# Mutating a minibinder against formiminotetrahydrofolate cyclodeaminase

The target was a bacterial formiminotetrahydrofolate cyclodeaminase.

Target sequence: MKLVEKSVVDFIDEVDSASPAPGGGSVSALVGSLGASLSRMVGHLTVNKKKFKGYSEEIQWDFIQRFEELYNIKSELNVLVDRDTEAFNYVMAAFKLPKETEEEKAARNAAIEEATYKAIDVPMVIGELSYRGLELIEYFVEYGNKNAITDLGVSALLLASALEGAILNVKINLPGISDEEYVETTKKKCVELLEGGLEIKKRVLEGVETNL

Starting binder: RDDDFDHDRLRDFLRRDIGFDDRFLRLFDNYFFYYLDKRDDNPLIRFARFINRFFFEVRRYLRYLGGDDDDGDLFEYLRDNFYRKARDFYFRHR

This is the structural model for those sequences.
Amino acid sequence: MKLVEKSVVDFIDEVDSASPAPGGGSVSALVGSLGASLSRMVGHLTVNKKKFKGYSEEIQWDFIQRFEELYNIKSELNVLVDRDTEAFNYVMAAFKLPKETEEEKAARNAAIEEATYKAIDVPMVIGELSYRGLELIEYFVEYGNKNAITDLGVSALLLASALEGAILNVKINLPGISDEEYVETTKKKCVELLEGGLEIKKRVLEGVETNL
Amino acid sequence: RDDDFDHDRLRDFLRRDIGFDDRFLRLFDNYFFYYLDKRDDNPLIRFARFINRFFFEVRRYLRYLGGDDDDGDLFEYLRDNFYRKARDFYFRHR
């Protein structure tokens, strides 16, 4: 059974266990998906209202484009809940490979590093999708239904938390990579995503506060 | 129905204006059902919903099935231009 097919309580109980997975990466993906979903709730409460239909066609198009891109983000993040745990399992499987001969040790080390690249790639995508989510919801501050402004605020909090959680899960895996240029490039990308994402979060929450 | 583009007209837009080859036109044929979803009465919402969800499937195809450098350049071009071209098509031909 996929993690995303569990009841909410069963997923929570799976995390609250001695099992090393699902963990922070899978949780970050779920948190990001919930964040995207809250902003889409705002969108649902906006697009059929007279106020929205009175905006220019350009504003309506731009809002709806973002509203639908958030659906794609939610959908992809749901897939990544399971993909993060699957990537962890590949790393564990690589550690179990034979290590009795020098040939076996070399093959095992190569398999561990290959699996580690995959274990980095998944949370990188989670972080990038969460960052994009933050970019998209900023438009909802001005044009979204103000009766749902607090749900937009919670959306920003969850997307930023998913971004930060994803970045932690990238960083924890970087010591397993021998390619120093890849490691430094990835660290730099993580800094850019985090700083940019926190700036967007700040602007969204300021807009939310103005409308309380 | 009367407010929506038919299959052949959207297919022509994707082929001629966007420049999709047969790979992506087959994806369009398989995913046209998103446009048939009539949950919203607003034809702009129905079109924009379809365009975004179809482009999501194009991105998945390119990410998981592409390994060609040309496909990478195509993705970057489309990311910057697809939604604008779709918007212009809708408002010109609706």

All structures and binding effects here were computed rather than measured, and they may be mistaken.

## A48I and F75R

The double mutant A48I/F75R was predicted to strengthen binding relative to the starting design. In the binder's third helix, A48 had rested against W61 and I64 of the target. The larger isoleucine kept both and also reached Q65 and E68. Nearby, binder N52 traded a backbone hydrogen bond with target N72 for a bond to the backbone of target E68, and binder R53 was no longer close to the like-charged target R40.

Position 75, in the fourth helix, made no lasting contact with the target as either residue. Fuller packing at 48 was therefore the likelier cause, although the mutations were not tested separately. Both went into the new baseline.

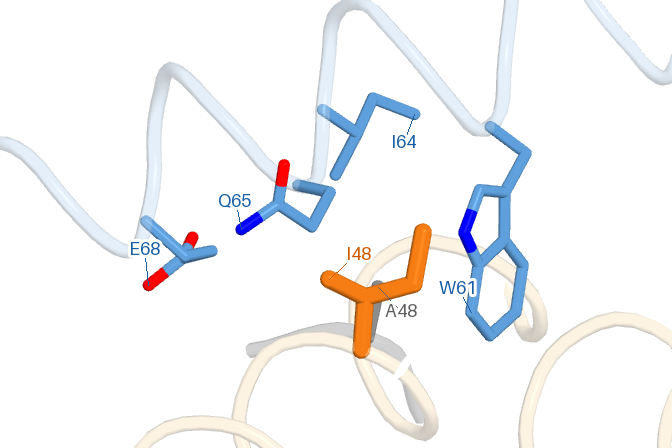
A48I is shown beside target W61, I64, Q65 and E68, with the old side chain in gray, the new one in orange and target residues in blue. Only one of the repeated predictions is pictured each time, with dashes for its possible hydrogen bonds; the discussion ignores those that don't recur across predictions.

## I48L

Replacing binder I48 with leucine left predicted binding essentially unchanged. Leucine, which has the same size but branches farther from the backbone, still covered target W61, I64 and Q65 while losing E68. That last contact apparently mattered little. The baseline kept isoleucine.

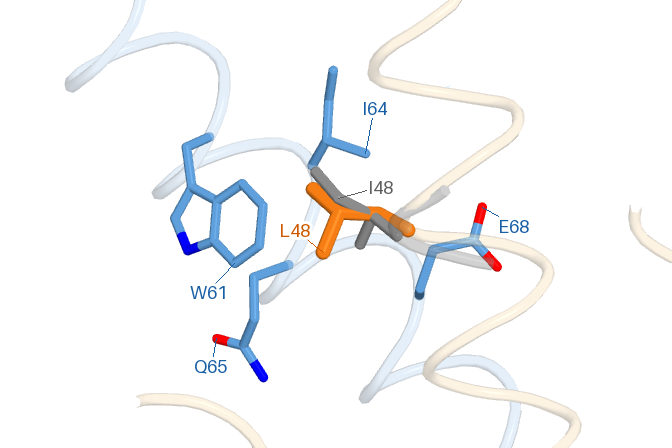
I48L is shown with target W61, I64, Q65 and E68.

## L44F and R94M

With L44F and R94M together, the modelled interface deteriorated severely. In the baseline, L44 of the third helix nestled against target Q60, W61 and I64, while R94, at the binder's C-terminus, formed a salt bridge with target E57. The mutant could not be placed reliably on the target, so its contacts were unknown. A rigid ring may have crowded the leucine site, the lost charge may have mattered, or both. Neither mutation was kept.

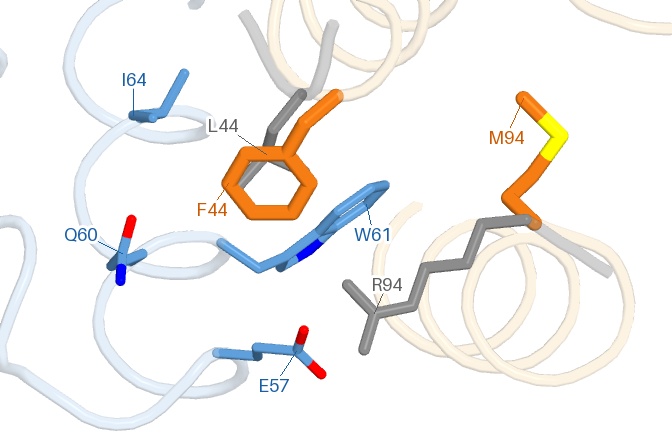
L44F and R94M are shown with target E57, Q60, W61 and I64.

## N52S

N52S came out far ahead in the prediction. The asparagine, in the binder's third helix, had lain against target E68 and hydrogen-bonded to that residue's backbone and to N72. Serine gave up E68 and engaged N72 alone, now through a backbone hydrogen bond as well.

Farther along the helix, binder R63 gained salt bridges with target D121 and E128. A smaller polar side chain may have let the helix settle into a better position, outweighing the loss of binder F91's contact with target W61 and a new approach between binder R60 and the like-charged target R83. This mutant became the baseline.

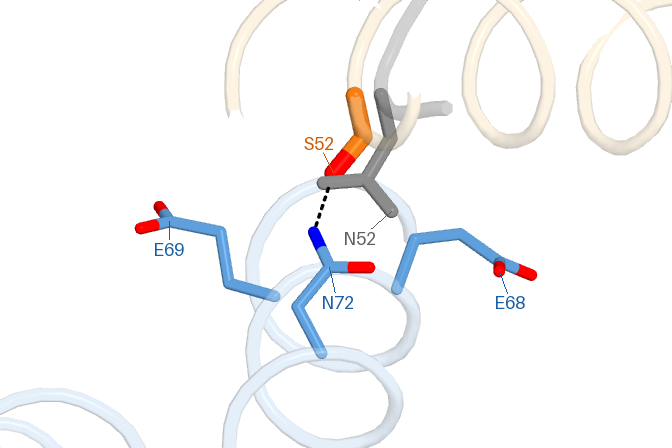
N52S is shown with target E68, E69 and N72.

## G72W

By the score, G72W was on a par with the baseline. Binder position 72, in the fourth helix, had no persistent target contact as glycine or as tryptophan. A large hydrophobic ring has little to offer an interface unless it meets a surface, and the glycine stayed.

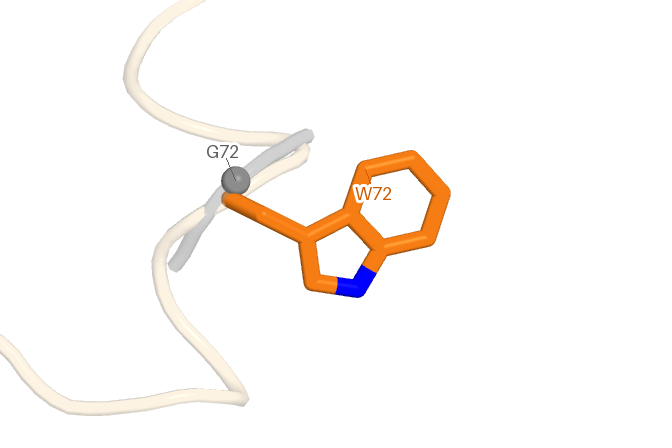
G72W is shown with no target residue near enough to draw.

## F56H

The F56H mutation made no clear difference to the predicted stability of the complex. Histidine lay against target N72 and E76 just as phenylalanine had, suggesting that this polar patch accepted either flat ring from the third helix. Binder R63 lost its salt bridge with target D121, while binder R60 moved away from target R83, and these changes may have offset each other. F56 was retained.

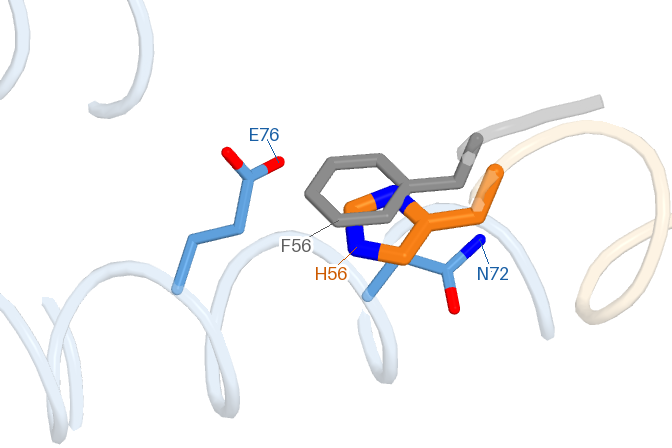
F56H is shown with target N72 and E76.

## D68R

D68R was predicted to stabilize the complex. This binder loop position made no sustained contact with the target before or after the charge reversal. Elsewhere, binder R87 regained a salt bridge with target E58 that the starting design had made, and the close approach of binder R60 to target R83 disappeared.

The target face was rich in glutamate, so a more positive binder may have suited it at long range, but no direct contact explained the gain. R68 joined the baseline.

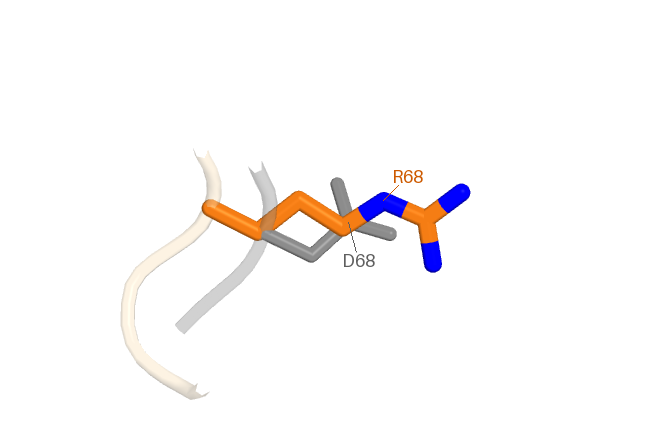
D68R is shown with no target residue within drawing range.

## S52T

The S52T mutant was inferior by the score. Threonine preserved the backbone hydrogen bond with target N72 but lost serine's other bond to it, and it pressed against target E68, as asparagine once had. Binder I45 lost target V47 and binder R87 lost target E58, although binder Y64 gained a hydrogen bond to target D121.

Both larger residues tried at 52 thus touched E68 and fared worse than serine, which suggested that space was tight. Serine remained.

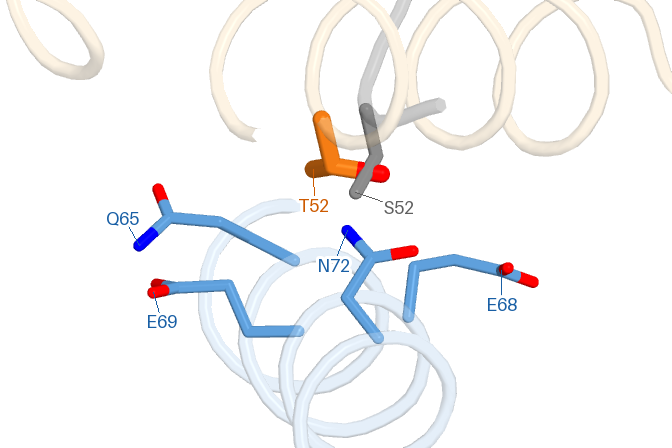
S52T is shown with target Q65, E68, E69 and N72.

## I45L

I45L was predicted to weaken binding. From the third helix, isoleucine had spanned target I64 and the loop residue V47. Leucine held on to I64 but exchanged V47 for F67, and binder R49 came close to the like-charged target R40. Since the two side chains are similarly hydrophobic, shape was the probable difference. The mutation was dropped.

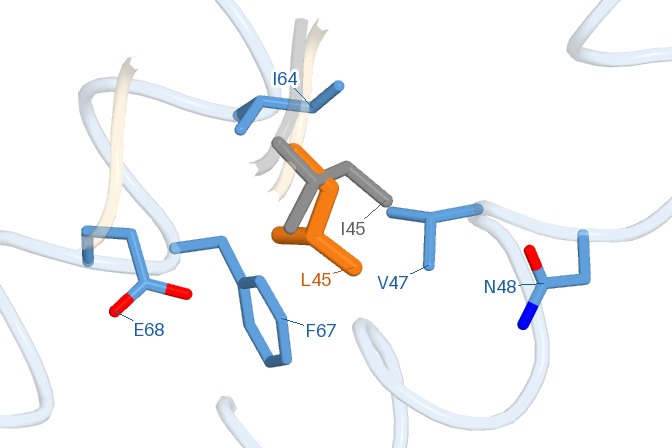
I45L is shown with target V47, N48, I64, F67 and E68.

## G72W and A86M

Combining G72W with A86M put the mutant behind in the prediction. Binder W72 again stayed clear of the target. At 86, also in the fourth helix, methionine touched target W61 as alanine had, without finding another partner. New contacts from binder I51 to W61 and from binder R53 to the backbone of target E68 did not make up the difference.

G72W alone had been neutral on an earlier baseline, so suspicion fell on methionine's bulk beside W61, though A86M was not tested by itself. Both mutations were discarded.

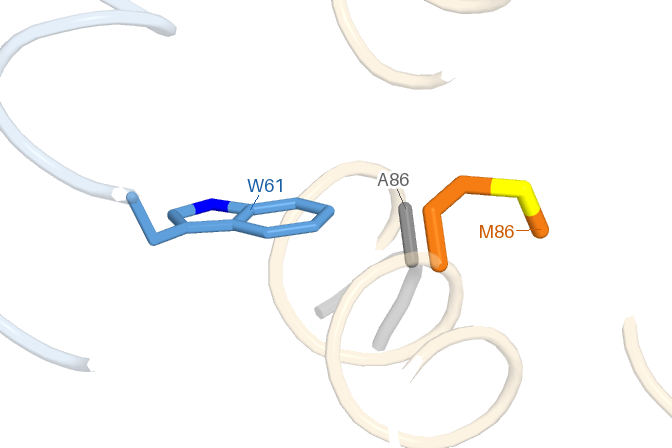
A86M is shown with target W61.

## I48M and Y83L

The pair I48M and Y83L was predicted to destabilize the complex greatly. Methionine reached the same target residues as isoleucine: W61, I64, Q65 and E68. In the fourth helix, Y83 had lain across target Q65 and E69, whereas the shorter leucine reached only Q65. Binder A86 lost target W61 as binder F91 picked it up, and binder R63 lost its salt bridge with target D121.

Removing tyrosine's broad ring was a plausible cause, but so was putting a more flexible side chain at 48. The baseline was left as it was.

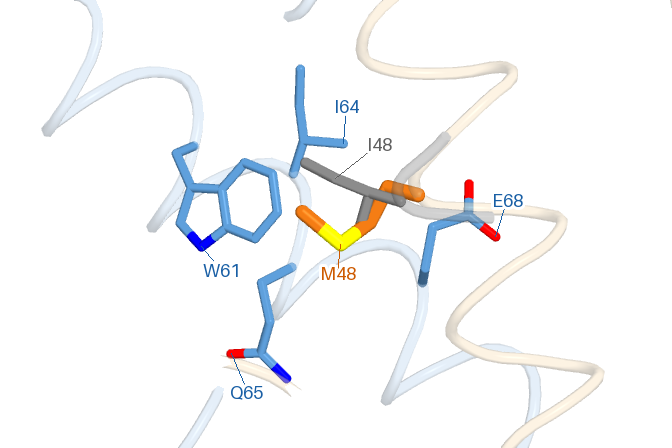
I48M is shown with target W61, I64, Q65 and E68.

## I45Q

The modelled interface deteriorated with I45Q. Glutamine still touched target I64 but lost V47, and it brought a polar amide to a hydrophobic patch without gaining a hydrogen bond to the target. Leucine had lost V47 too, so both results pointed to the value of isoleucine's fit between V47 and I64. The binder kept I45.

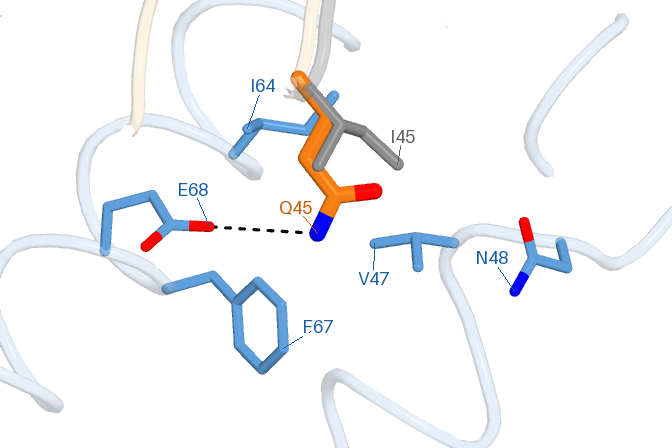
I45Q is shown with target V47, N48, I64, F67 and E68.

## D17E

D17E neither strengthened nor weakened predicted binding appreciably. The mutation lengthened an acidic side chain in the binder's first helix without altering its charge, and neither version engaged the target. It was not carried forward.

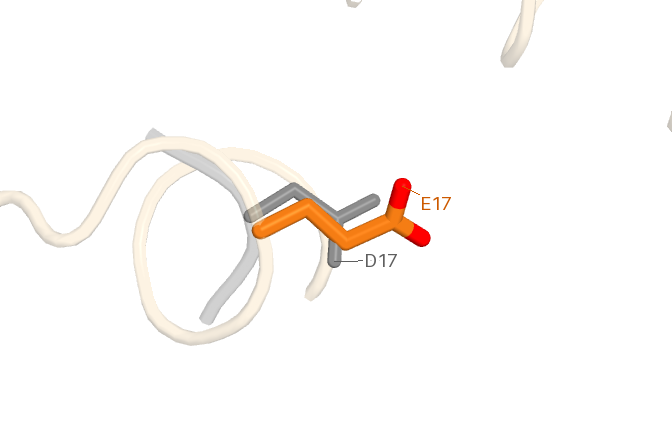
D17E is shown with no target residue close enough to include.

## A86K

A86K fell far behind the baseline in the prediction. Lysine still touched target W61 but formed no salt bridge. Binder Y83, about a turn away, shifted off target E69, met W61 and hydrogen-bonded to target D62.

Together with the mutant containing A86M, this suggested that a long side chain at 86 disturbed the fourth helix's fit against W61. Confining a charge there may have added to the cost. Alanine stayed.

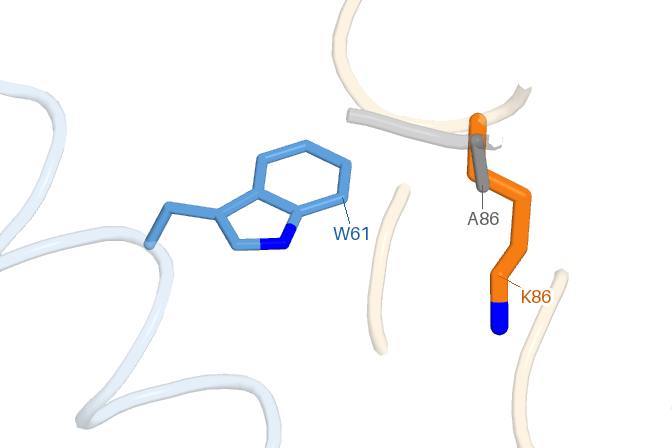
A86K is shown with target W61.

## R49N

R49N was predicted to weaken binding sharply. The arginine, in the third helix, had both lain along target E68 and formed a salt bridge with it. Asparagine stayed in contact but offered only a neutral hydrogen bond. Binder I48 also lost target Q65, while binder S52 and F91 gained contacts with target E68 and W61, respectively. The site seemed to need arginine's charge, its reach or both, and R49 was kept.

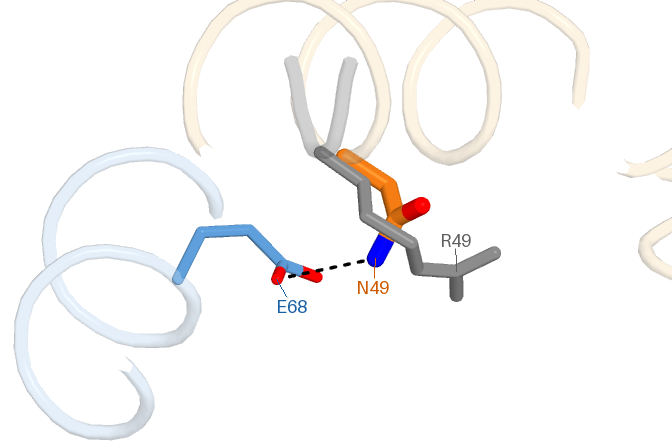
R49N is shown with target E68.

## R87M

The R87M mutant finished about level with the baseline in the prediction. Methionine preserved this fourth-helix position's packing against target W61 but could not form arginine's salt bridge with target E58. Unlike the pairing at 49, this one appeared dispensable, perhaps because a long nonpolar chain against the tryptophan served equally well. With no clear gain, R87 remained.

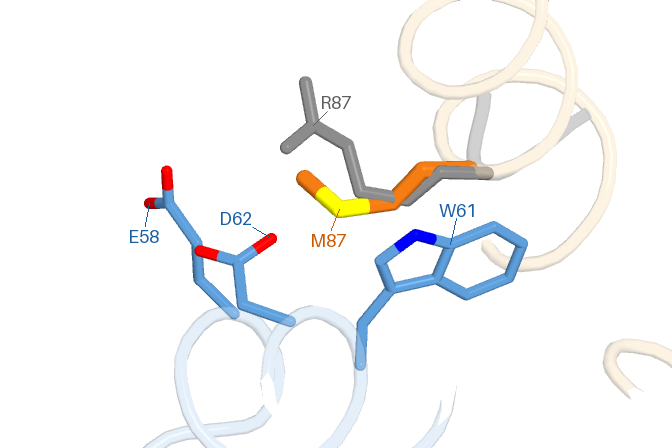
R87M is shown with target E58, W61 and D62.

## G72W and Y77R

Pairing G72W with Y77R gave a mutant that was inferior by the score. This time binder W72 reached the target, at E128 and K189, while position 77 in the same helix made no lasting contact as either residue. Binder R79 came up against the like-charged target R132, binder R87 lost its salt bridge with target E58, and binder F91 gained target W61.

These changes suggested a shifted pose in which repulsion may have outweighed the new packing. The loss could not be assigned to one mutation, and neither was adopted.

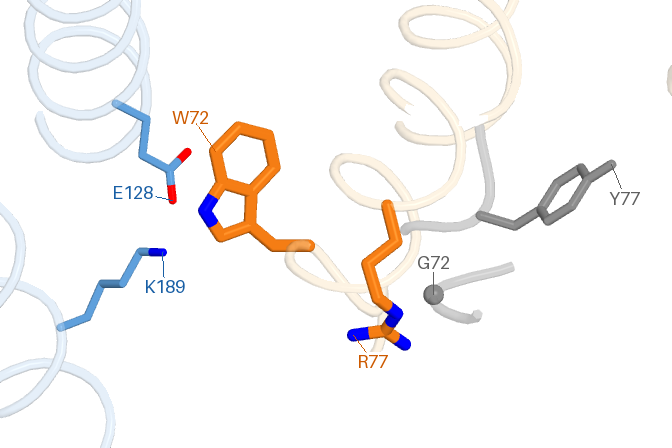
G72W and Y77R are shown with target E128 and K189, with the old binder overlaid on the new pose.

## The final design

The best design was the baseline carrying A48I, N52S, D68R and F75R. It came out far ahead of the starting binder in the prediction, and its interface was modelled with confidence.

Final binder: RDDDFDHDRLRDFLRRDIGFDDRFLRLFDNYFFYYLDKRDDNPLIRFIRFISRFFFEVRRYLRYLGGRDDDGDLREYLRDNFYRKARDFYFRHR

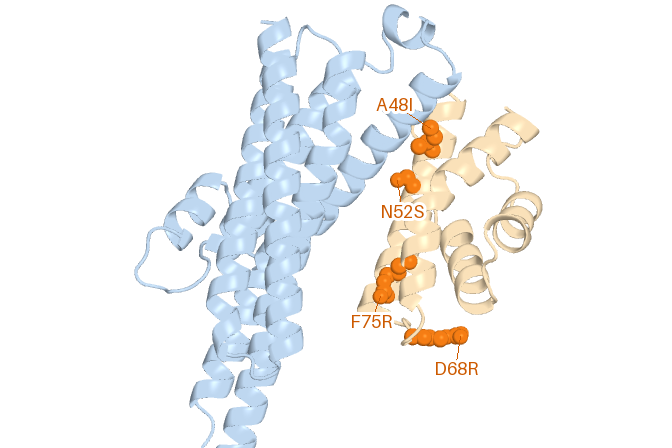
The whole final complex is shown with the target in pale blue, the binder in pale orange and the side chains that differ from the start as orange spheres.

## What the predictions favored for this target

The binder's third and fourth helices carried the interface, with a hydrophobic core around target W61 and I64. The predictions favored isoleucine at binder position 45, spanning target V47 and I64, and either isoleucine or leucine at 48. Binder L44, F47, A86 and Y90 also surrounded W61, and Y83 covered target Q65 and E69. L44 and Y83 were changed only within double mutants, but both of those fared very poorly.

On the polar side, the predictions favored a small hydrogen-bonding serine at 52 facing target N72, and arginine at 49 paired with target E68. Position 56 accepted phenylalanine or histidine, and 87 accepted arginine or methionine. Further salt bridges linked binder R53 to target E68, R63 to D121 and E128, and R94 to E57, although their individual worth was not isolated. Arginine in place of aspartate in the binder's loop at 68 helped without touching the target.

The predictions argued against long side chains at binder position 86, threonine or asparagine at 52, leucine or glutamine at 45, and a short neutral replacement for R49. They also hinted that the binder's positive charges were best directed at the target's acidic residues and kept away from its arginines.